The target was a bacterial BolA family transcriptional regulator.

Target sequence: MLNHEVKQRIESGIQGAECLVSEFSGGNDHYSVVVIADAFDGQAALKRHRMIMELFQNEMNTGEVHALTIKTFTRQQWENEKQKMAAKPF

Starting minibinder sequence: SLAEFKPLRVTLDLSKSEAKDFAKAIEKALKKAGAKDVKVKVVNGTIDVKFLADSAMAKGPNGGLQVPVDYTDKKTGENVTMRMWFIPVQ

Modelled complex:
Amino acid sequence: MLNHEVKQRIESGIQGAECLVSEFSGGNDHYSVVVIADAFDGQAALKRHRMIMELFQNEMNTGEVHALTIKTFTRQQWENEKQKMAAKPF
Amino acid sequence: SLAEFKPLRVTLDLSKSEAKDFAKAIEKALKKAGAKDVKVKVVNGTIDVKFLADSAMAKGPNGGLQVPVDYTDKKTGENVTMRMWFIPVQ
């Protein structure tokens, strides 16, 4: 899949989600995704991951998605994460 | 004939205790599905899985086997069924 197809699948499948996607193999089959949505608030970590994995079950079956690295945040958690990154030394 | 299987690479952002609990859920689900010689361990929050299963059980074009894994989150009480993919090892 192309990065914008992965991003659009996630943003269409999870209400209010913002998705940042990177492909790290060069073969369009290894993705790292950061998903930001308030829909994750109050939900167990595995349930958040399930919401994303369910969107790609067909592509996991065919091998179009060969590796998937998932991180999930609420908007507040993402703001906190951005603050940590900005505080890093040079 | 029996074949060895390993998980499709999906990296989940779980705590060590969540990974340990999910690993137990994976083992239970694999045994229920008829897998043999199930080996599941957690190393640095990563879950390693290997097992033997009849290759005739795999239905995917890449010889993949989908296994539903039932997990209950201890903090929230939420029940999650995650459909995990496993692929044959050469």
């Amino acid at each position: 899949m192309l990065n914008h197809e992965v991003k659009q699948r996630i943003e269409s499948g999870i209400q209010g989600a913002e998705c940042l996607v990177s492909e790290f193999s060069g073969g369009n089959d290894h993705y790292s995704v950061v998903v930001i949505a308030d829909a994750f608030d109050g939900q167990a970590a595995l349930k958040r991951h399930r919401m994303i994995m369910e969107l790609f079950q067909n592509e996991m079956n065919t091998g179009e998605v060969h590796a998937l690295t998932i991180k999930t945040f609420t908007r507040q958690q993402w703001e906190n994460e951005k603050q940590k990154m900005a505080a890093k030394p040079f | 004939s029996l074949a060895e299987f390993k998980p499709l690479r999906v990296t989940l952002d779980l705590s060590k205790s969540e990974a340990k609990d999910f690993a137990k859920a994976i083992e239970k689900a694999l045994k229920k599905a008829g897998a043999k010689d199930v080996k599941v361990k957690v190393v640095n929050g990563t879950i390693d899985v290997k097992f033997l299963a009849d290759s005739a059980m795999a239905k995917g074009p890449n010889g993949g086997l989908q296994v539903p894994v039932d997990y209950t989150d201890k903090k929230t009480g939420e029940n999650v069924t995650m459909r995990m993919w496993f692929i044959p090892v050469q």

All structures and binding outcomes here were predicted computationally, not measured.

The first candidate made p.Leu12Ser and p.Gln66Thr in the starting binder, the initial reference. Leu12 had rested against target His49, and Gln66 had hydrogen-bonded to target Gln57. The predicted outcome for engagement of the target was a large loss. No reliable binding pose emerged, and the candidate was dropped. Shortening either side chain may have removed needed support, but the substitutions were not separated.

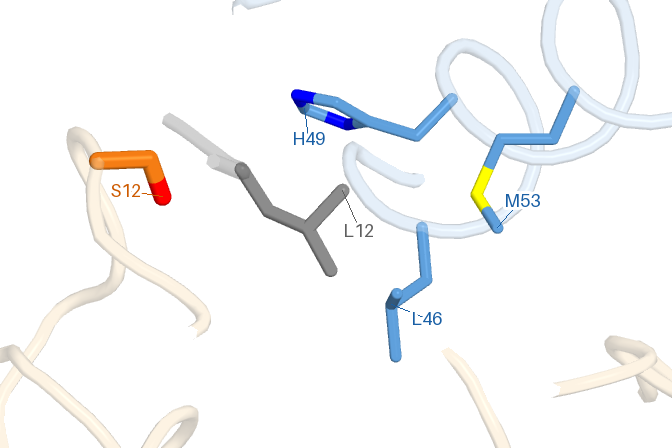
p.Leu12Ser overlaid on the earlier pose, with the old side chain gray, the new one orange and target Leu46, His49 and Met53 blue. In every panel, a dashed line is a polar contact in that particular model; the text counts only contacts that most of the models share.

Next came p.Glu78Asn. Binder Glu78 had formed a salt bridge with target Lys47 and a hydrogen bond to the backbone of target Ala44. The result was modelled as about as tight a binder as the reference, which stayed in place. Asn78 made no lasting contact, suggesting that the glutamate's polar interactions brought little net benefit.

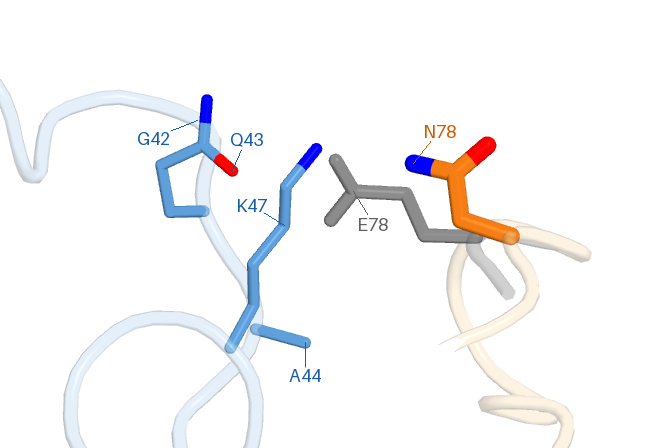
p.Glu78Asn beside target Gly42, Gln43, Ala44 and Lys47.

The pair p.Leu12Phe and p.Met82Ser changed two neighbours of target His49, with Met82 also touching target Leu46, Arg50 and Met53. This candidate was predicted to bind far less tightly than the reference. It could not be placed with confidence and was set aside. Serine probably left a gap where methionine had packed, although Phe12 may have contributed.

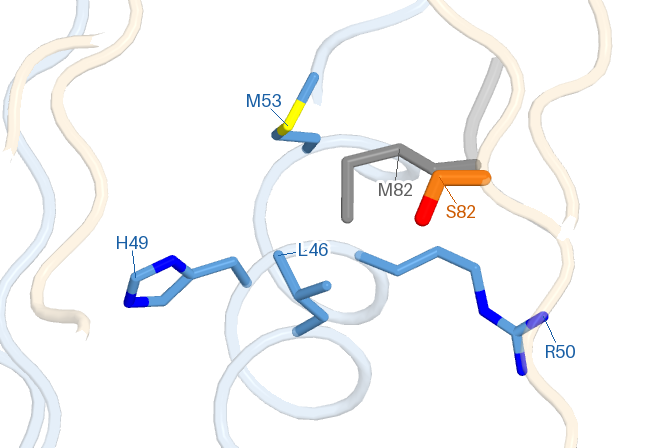
p.Met82Ser among target Leu46, His49, Arg50 and Met53.

The substitution p.Arg9Val replaced a binder loop residue that lay against target Ala67 and shared a backbone hydrogen bond with target Leu68. Where it was made, computed affinity was roughly preserved, and the reference stood. Val9 only grazed Leu68, while binder Glu78 exchanged its bond to target Ala44 for packing on target Lys47. The arginine therefore seemed dispensable.

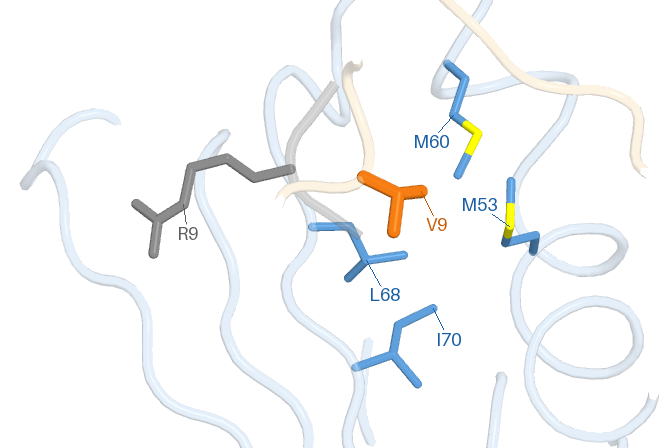
p.Arg9Val near target Met53, Met60, Leu68 and Ile70, with the old binder overlaid on the new pose.

With p.Leu12Tyr, an aromatic ring replaced the leucine that touched target His49 from the binder's second strand. Interaction with the target was predicted to be favoured, and this candidate became the reference. Tyr12 kept the His49 contact and also reached target Leu46 and Met53, so its ring probably covered more of this largely nonpolar helix face.

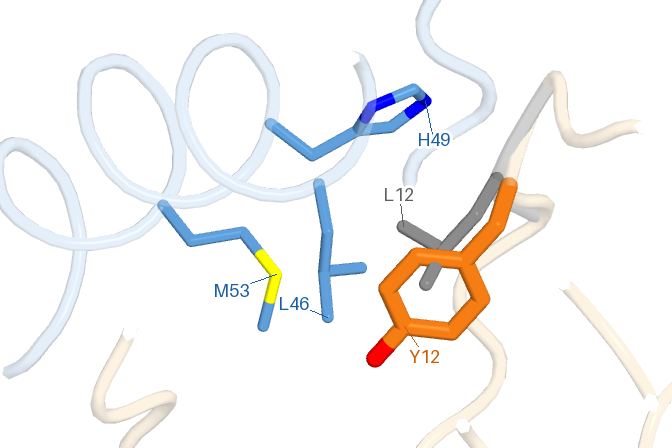
p.Leu12Tyr facing target Leu46, His49 and Met53.

The next candidate combined p.Pro7Ser with p.Tyr12Leu. Pro7 had no persistent target contact, whereas Tyr12 spanned target Leu46, His49 and Met53. The pair greatly destabilized the modelled complex and was discarded. Leu12 reached only His49, and binder Leu8 lost target His66. Reversing the tyrosine gain likely explained at least part of the drop, with the role of Ser7 unresolved.

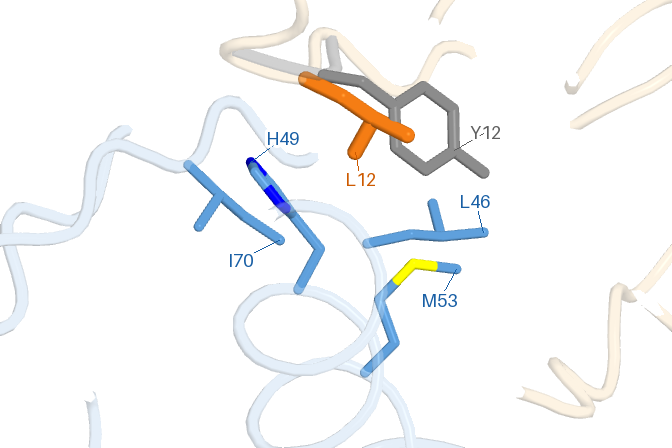
p.Tyr12Leu with target Leu46, His49, Met53 and Ile70.

The same reversion, p.Tyr12Leu, was then paired with p.Leu8Met, at a binder loop position touching target Met60 and His66. The outcome for predicted binding was a large loss, and neither was kept. Met8 added target Val65 to those contacts, but Leu12 again touched only target His49, and binder Arg83 lost its salt bridge to target Glu54. Wider loop packing apparently could not make up for the missing tyrosine.

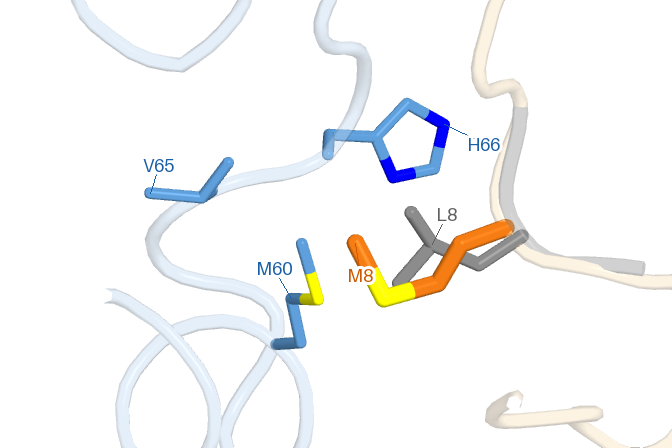
p.Leu8Met beside target Met60, Val65 and His66.

Evaluated next were p.Thr11Gln and p.Leu14Trp. Thr11 had paired its backbone with target Leu68 and Ile70 and touched target Thr69, while Leu14 lay on target Ala45 and Leu46. The result was a far looser binder in the prediction and was not retained. Gln11 added a hydrogen bond to Thr69, but Trp14 kept only Leu46, and binder Tyr12 lost target Leu46 and Met53. The bulky indole may have disturbed Tyr12, though neither substitution was tested alone.

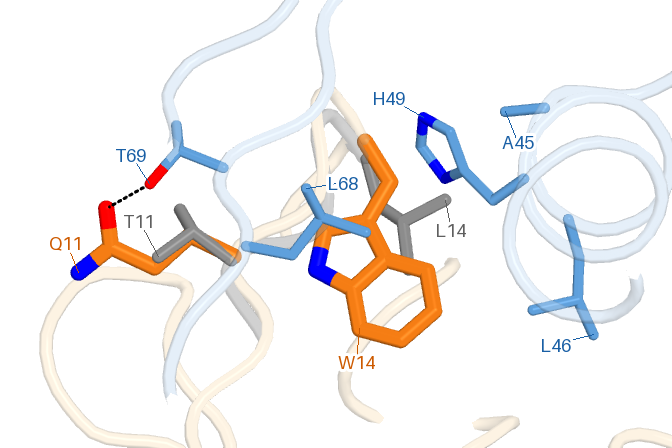
p.Thr11Gln and p.Leu14Trp with target Ala45, Leu46, His49, Leu68 and Thr69.

In the binder's first helix, p.Phe22Asn replaced a ring that leaned on target Leu46. This candidate was expected to bind much less tightly than the reference. It yielded no dependable pose and was rejected. A small polar amide presumably could not supply the ring's hydrophobic packing, whether against Leu46 or within the binder.

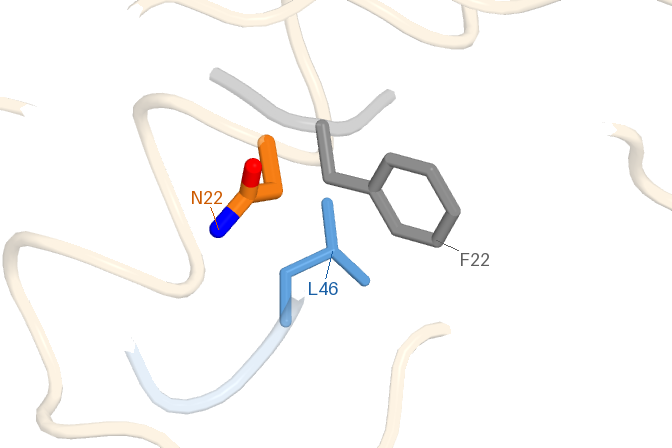
p.Phe22Asn next to target Leu46.

Another candidate carried p.Leu8Ala and p.Asp13Thr. Leu8 had contacted target Met60 and His66, and the Asp13 backbone had bonded to target His49. Computed affinity fell sharply, so the reference stood. Thr13 kept that bond and added one to the backbone of target Ile70, but Ala8 made no stable contact. Binder Leu14, Gln66 and Arg83 also lost interactions. Alanine may have been too short to anchor the loop, although Thr13 could share responsibility.

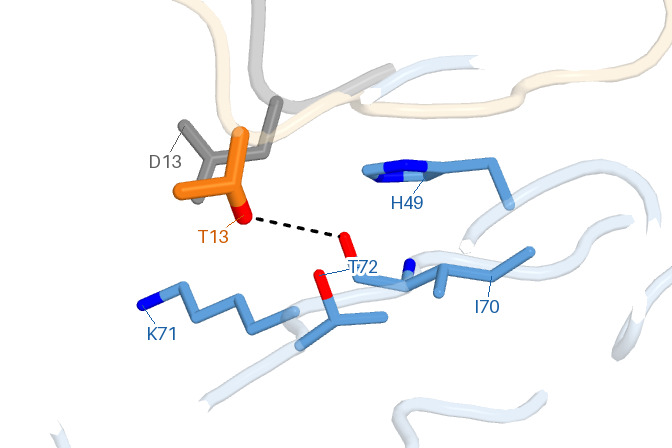
p.Asp13Thr near target His49, Ile70, Lys71 and Thr72.

The substitution p.Tyr12Phe removed only the hydroxyl from the ring lying across target Leu46, His49 and Met53. Binding was predicted to be strongly disfavoured, and tyrosine stayed. Phe12 touched the same residues, so the contacts did not explain the result. The hydroxyl appeared to matter in some other way.

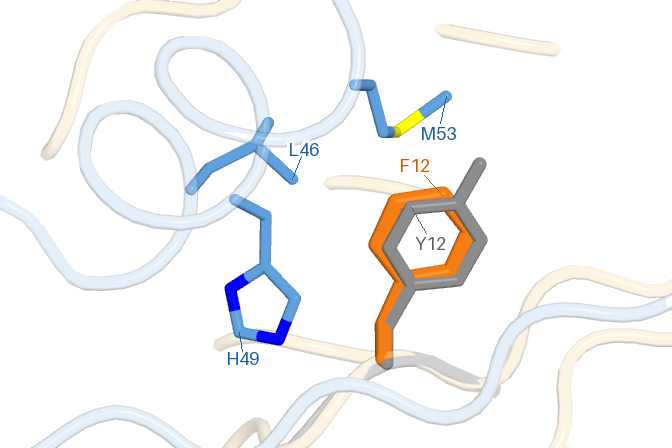
p.Tyr12Phe against target Leu46, His49 and Met53.

On the binder's sixth strand, p.Arg83Asn replaced a residue that formed a salt bridge with target Glu54 and met target Gln57 through packing and a backbone hydrogen bond. It severely destabilized the predicted complex and was dropped. Asn83 held no steady contact, and binder Met82 lost target His49. Asparagine probably lacked the reach and positive charge suited to this site.

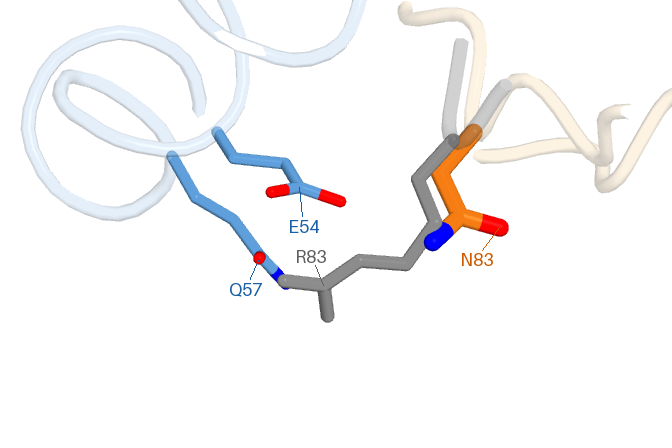
p.Arg83Asn opposite target Glu54 and Gln57.

The pair p.Thr11Trp and p.Leu14Tyr revisited the threonine beside target Thr69 and the leucine on target Ala45 and Leu46. The outcome for modelled engagement was a loss, and the reference was retained. Trp11 kept the backbone pairing but left Thr69, while Tyr14 added packing and a hydrogen bond with target His49. Binder Asp13 lost its own bond to His49, and binder Tyr12 shifted from target Leu46 and Met53 to Ala45, Arg48 and Ile70. Larger neighbours again seemed to displace Tyr12.

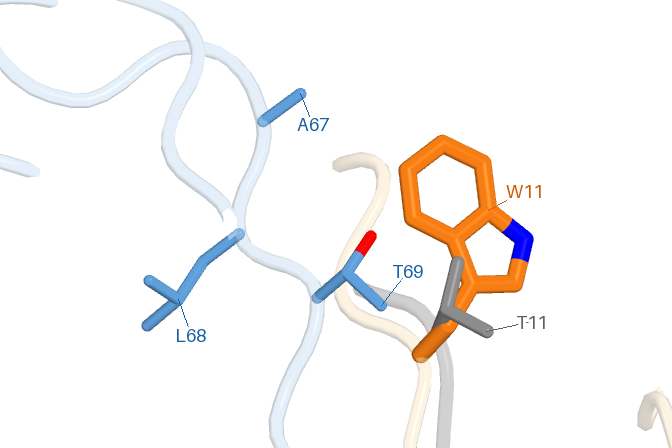
p.Thr11Trp alongside target Ala67, Leu68 and Thr69.

Then p.Tyr71Phe and p.Glu78Gln were evaluated together. Tyr71 had touched target Leu46, and Glu78 had engaged target Lys47 and the Ala44 backbone. The result was predicted to be a tighter binder and became the reference, with Tyr12 carried forward. Phe71 stayed on Leu46. Gln78 gave up the salt bridge, kept the Ala44 bond, and gained packing and a hydrogen bond with target Gln43. Glutamine may have reached where the shorter asparagine could not, or a less polar ring may have suited Leu46, but neither effect was isolated.

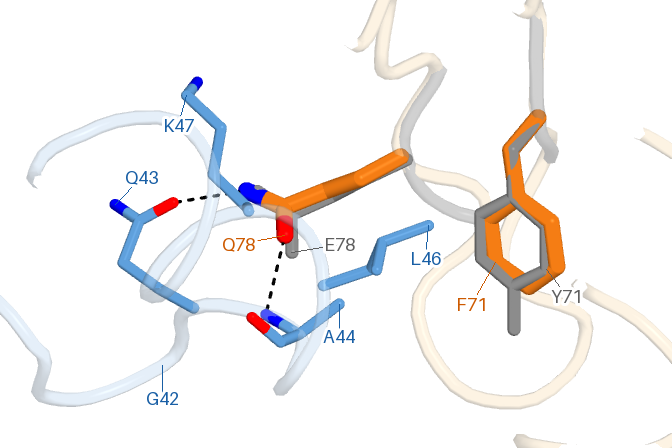
p.Glu78Gln and p.Tyr71Phe with target Gly42, Gln43, Ala44, Leu46 and Lys47.

The substitution p.Val10Tyr enlarged a binder strand residue that sat against target Met53. This candidate was computed to bind far less tightly than the reference and was not adopted. Tyr10 additionally reached target Met60, Ala67 and Leu68, but binder Thr11 lost its backbone bond to target Ile70, and binder Leu8 and Arg9 lost some packing. The ring probably wedged the paired strands apart.

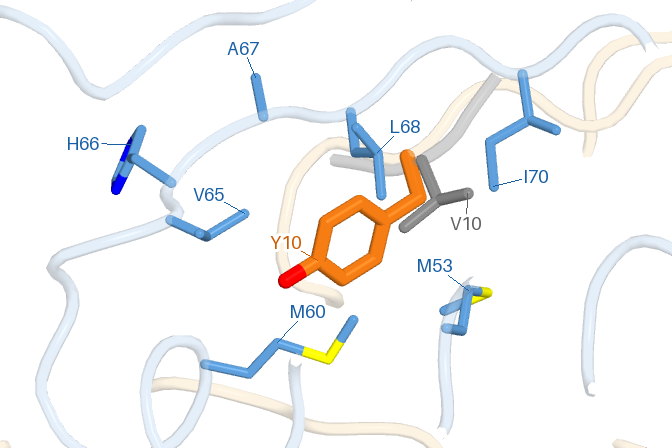
p.Val10Tyr among target Met53, Met60, Ala67, Leu68 and Ile70.

The adjacent substitutions p.Met82Arg and p.Arg83Lys altered the methionine nestled among target Leu46, His49, Arg50 and Met53 and the arginine engaging target Glu54 and Gln57. Expected affinity dropped steeply. No trustworthy pose was found, and both were discarded. A positive charge in a partly nonpolar site beside Arg50 was a plausible cause, though the shorter Lys83 may also have mattered.

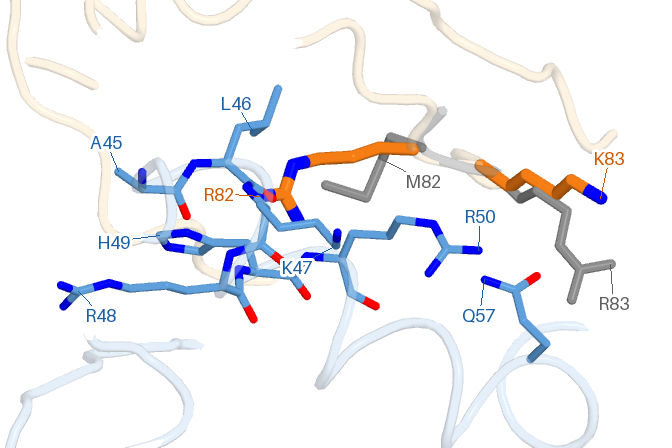
p.Met82Arg and p.Arg83Lys overlaid on the earlier pose near target Leu46, His49, Arg50 and Gln57.

A further candidate joined p.Trp85Leu with p.Ile87Asn. Trp85 had hydrogen-bonded to target Gln57 and covered target Met60 and Asn61, while Ile87 merely brushed target His66. Interaction was heavily disfavoured in the model, and the reference stood. Leu85 retained only Asn61, Asn87 had no lasting contact, and binder Tyr12 lost target Met53. New hydrogen bonds from binder Asn62 and Gln66 to target Asn61 apparently did not offset these losses.

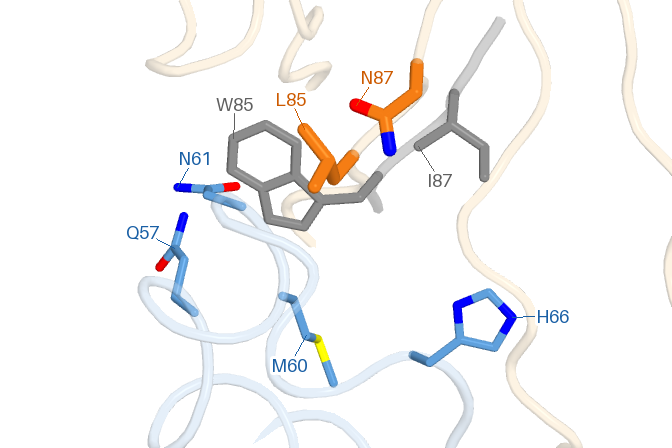
p.Trp85Leu and p.Ile87Asn with target Gln57, Met60, Asn61 and His66.

With p.Trp85Phe, a smaller aromatic ring replaced the same indole at target Gln57, Met60 and Asn61. This greatly destabilized the computed complex and was not kept. Phe85 touched all of them but could not hydrogen-bond to Gln57. Binder Gln66 also lost its bond there, and binder Leu8 and Pro61 lost some packing. Both replacements at position 85 were consistent with a need for the indole's size and NH donor.

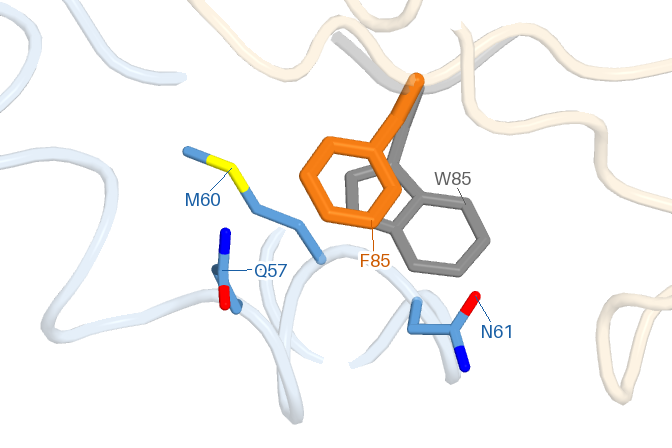
p.Trp85Phe beside target Gln57, Met60 and Asn61.

The best design overall carried p.Leu12Tyr, p.Tyr71Phe and p.Glu78Gln. It had a confidently modelled interface and was predicted to bind far better than the starting binder.

Final sequence: SLAEFKPLRVTYDLSKSEAKDFAKAIEKALKKAGAKDVKVKVVNGTIDVKFLADSAMAKGPNGGLQVPVDFTDKKTGQNVTMRMWFIPVQ

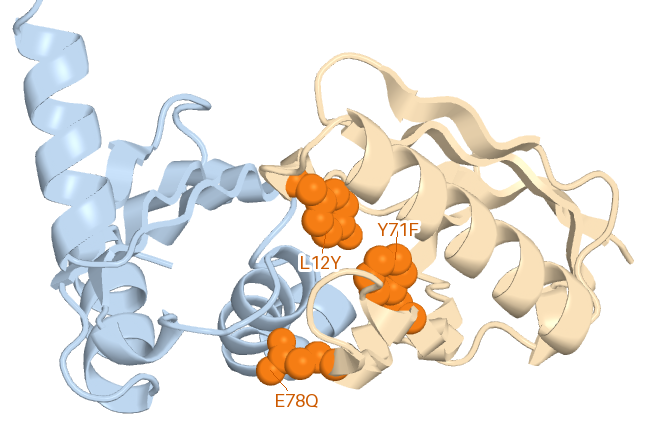
The whole final complex, with the target pale blue, the binder pale orange and side chains that differ from the start as orange spheres.

Taken together, the predictions favoured a binder that covered target Leu46, His49 and Met53 with well-fitted, mostly hydrophobic side chains. At binder position 12 this meant tyrosine over leucine or phenylalanine, supported by Phe22 and, on evidence from paired substitutions only, Leu14 and Met82. Further along the target helix, they favoured the long, positive binder Arg83 opposite target Glu54 and the hydrogen-bonding binder Trp85 at target Gln57. Binder Phe71 and Gln78 were favoured as a pair, whereas binder Arg9 and the salt bridge to target Lys47 appeared optional.

The predictions also favoured compact residues at binder positions 10 and 11, where the backbone paired with target Leu68 and Ile70. They argued against added bulk around Tyr12, small polar or charged residues in the hydrophobic patch, and shorter side chains at binder positions 83 and 85. New contacts generally did not pay when they cost the strand pairing or the packing of Tyr12.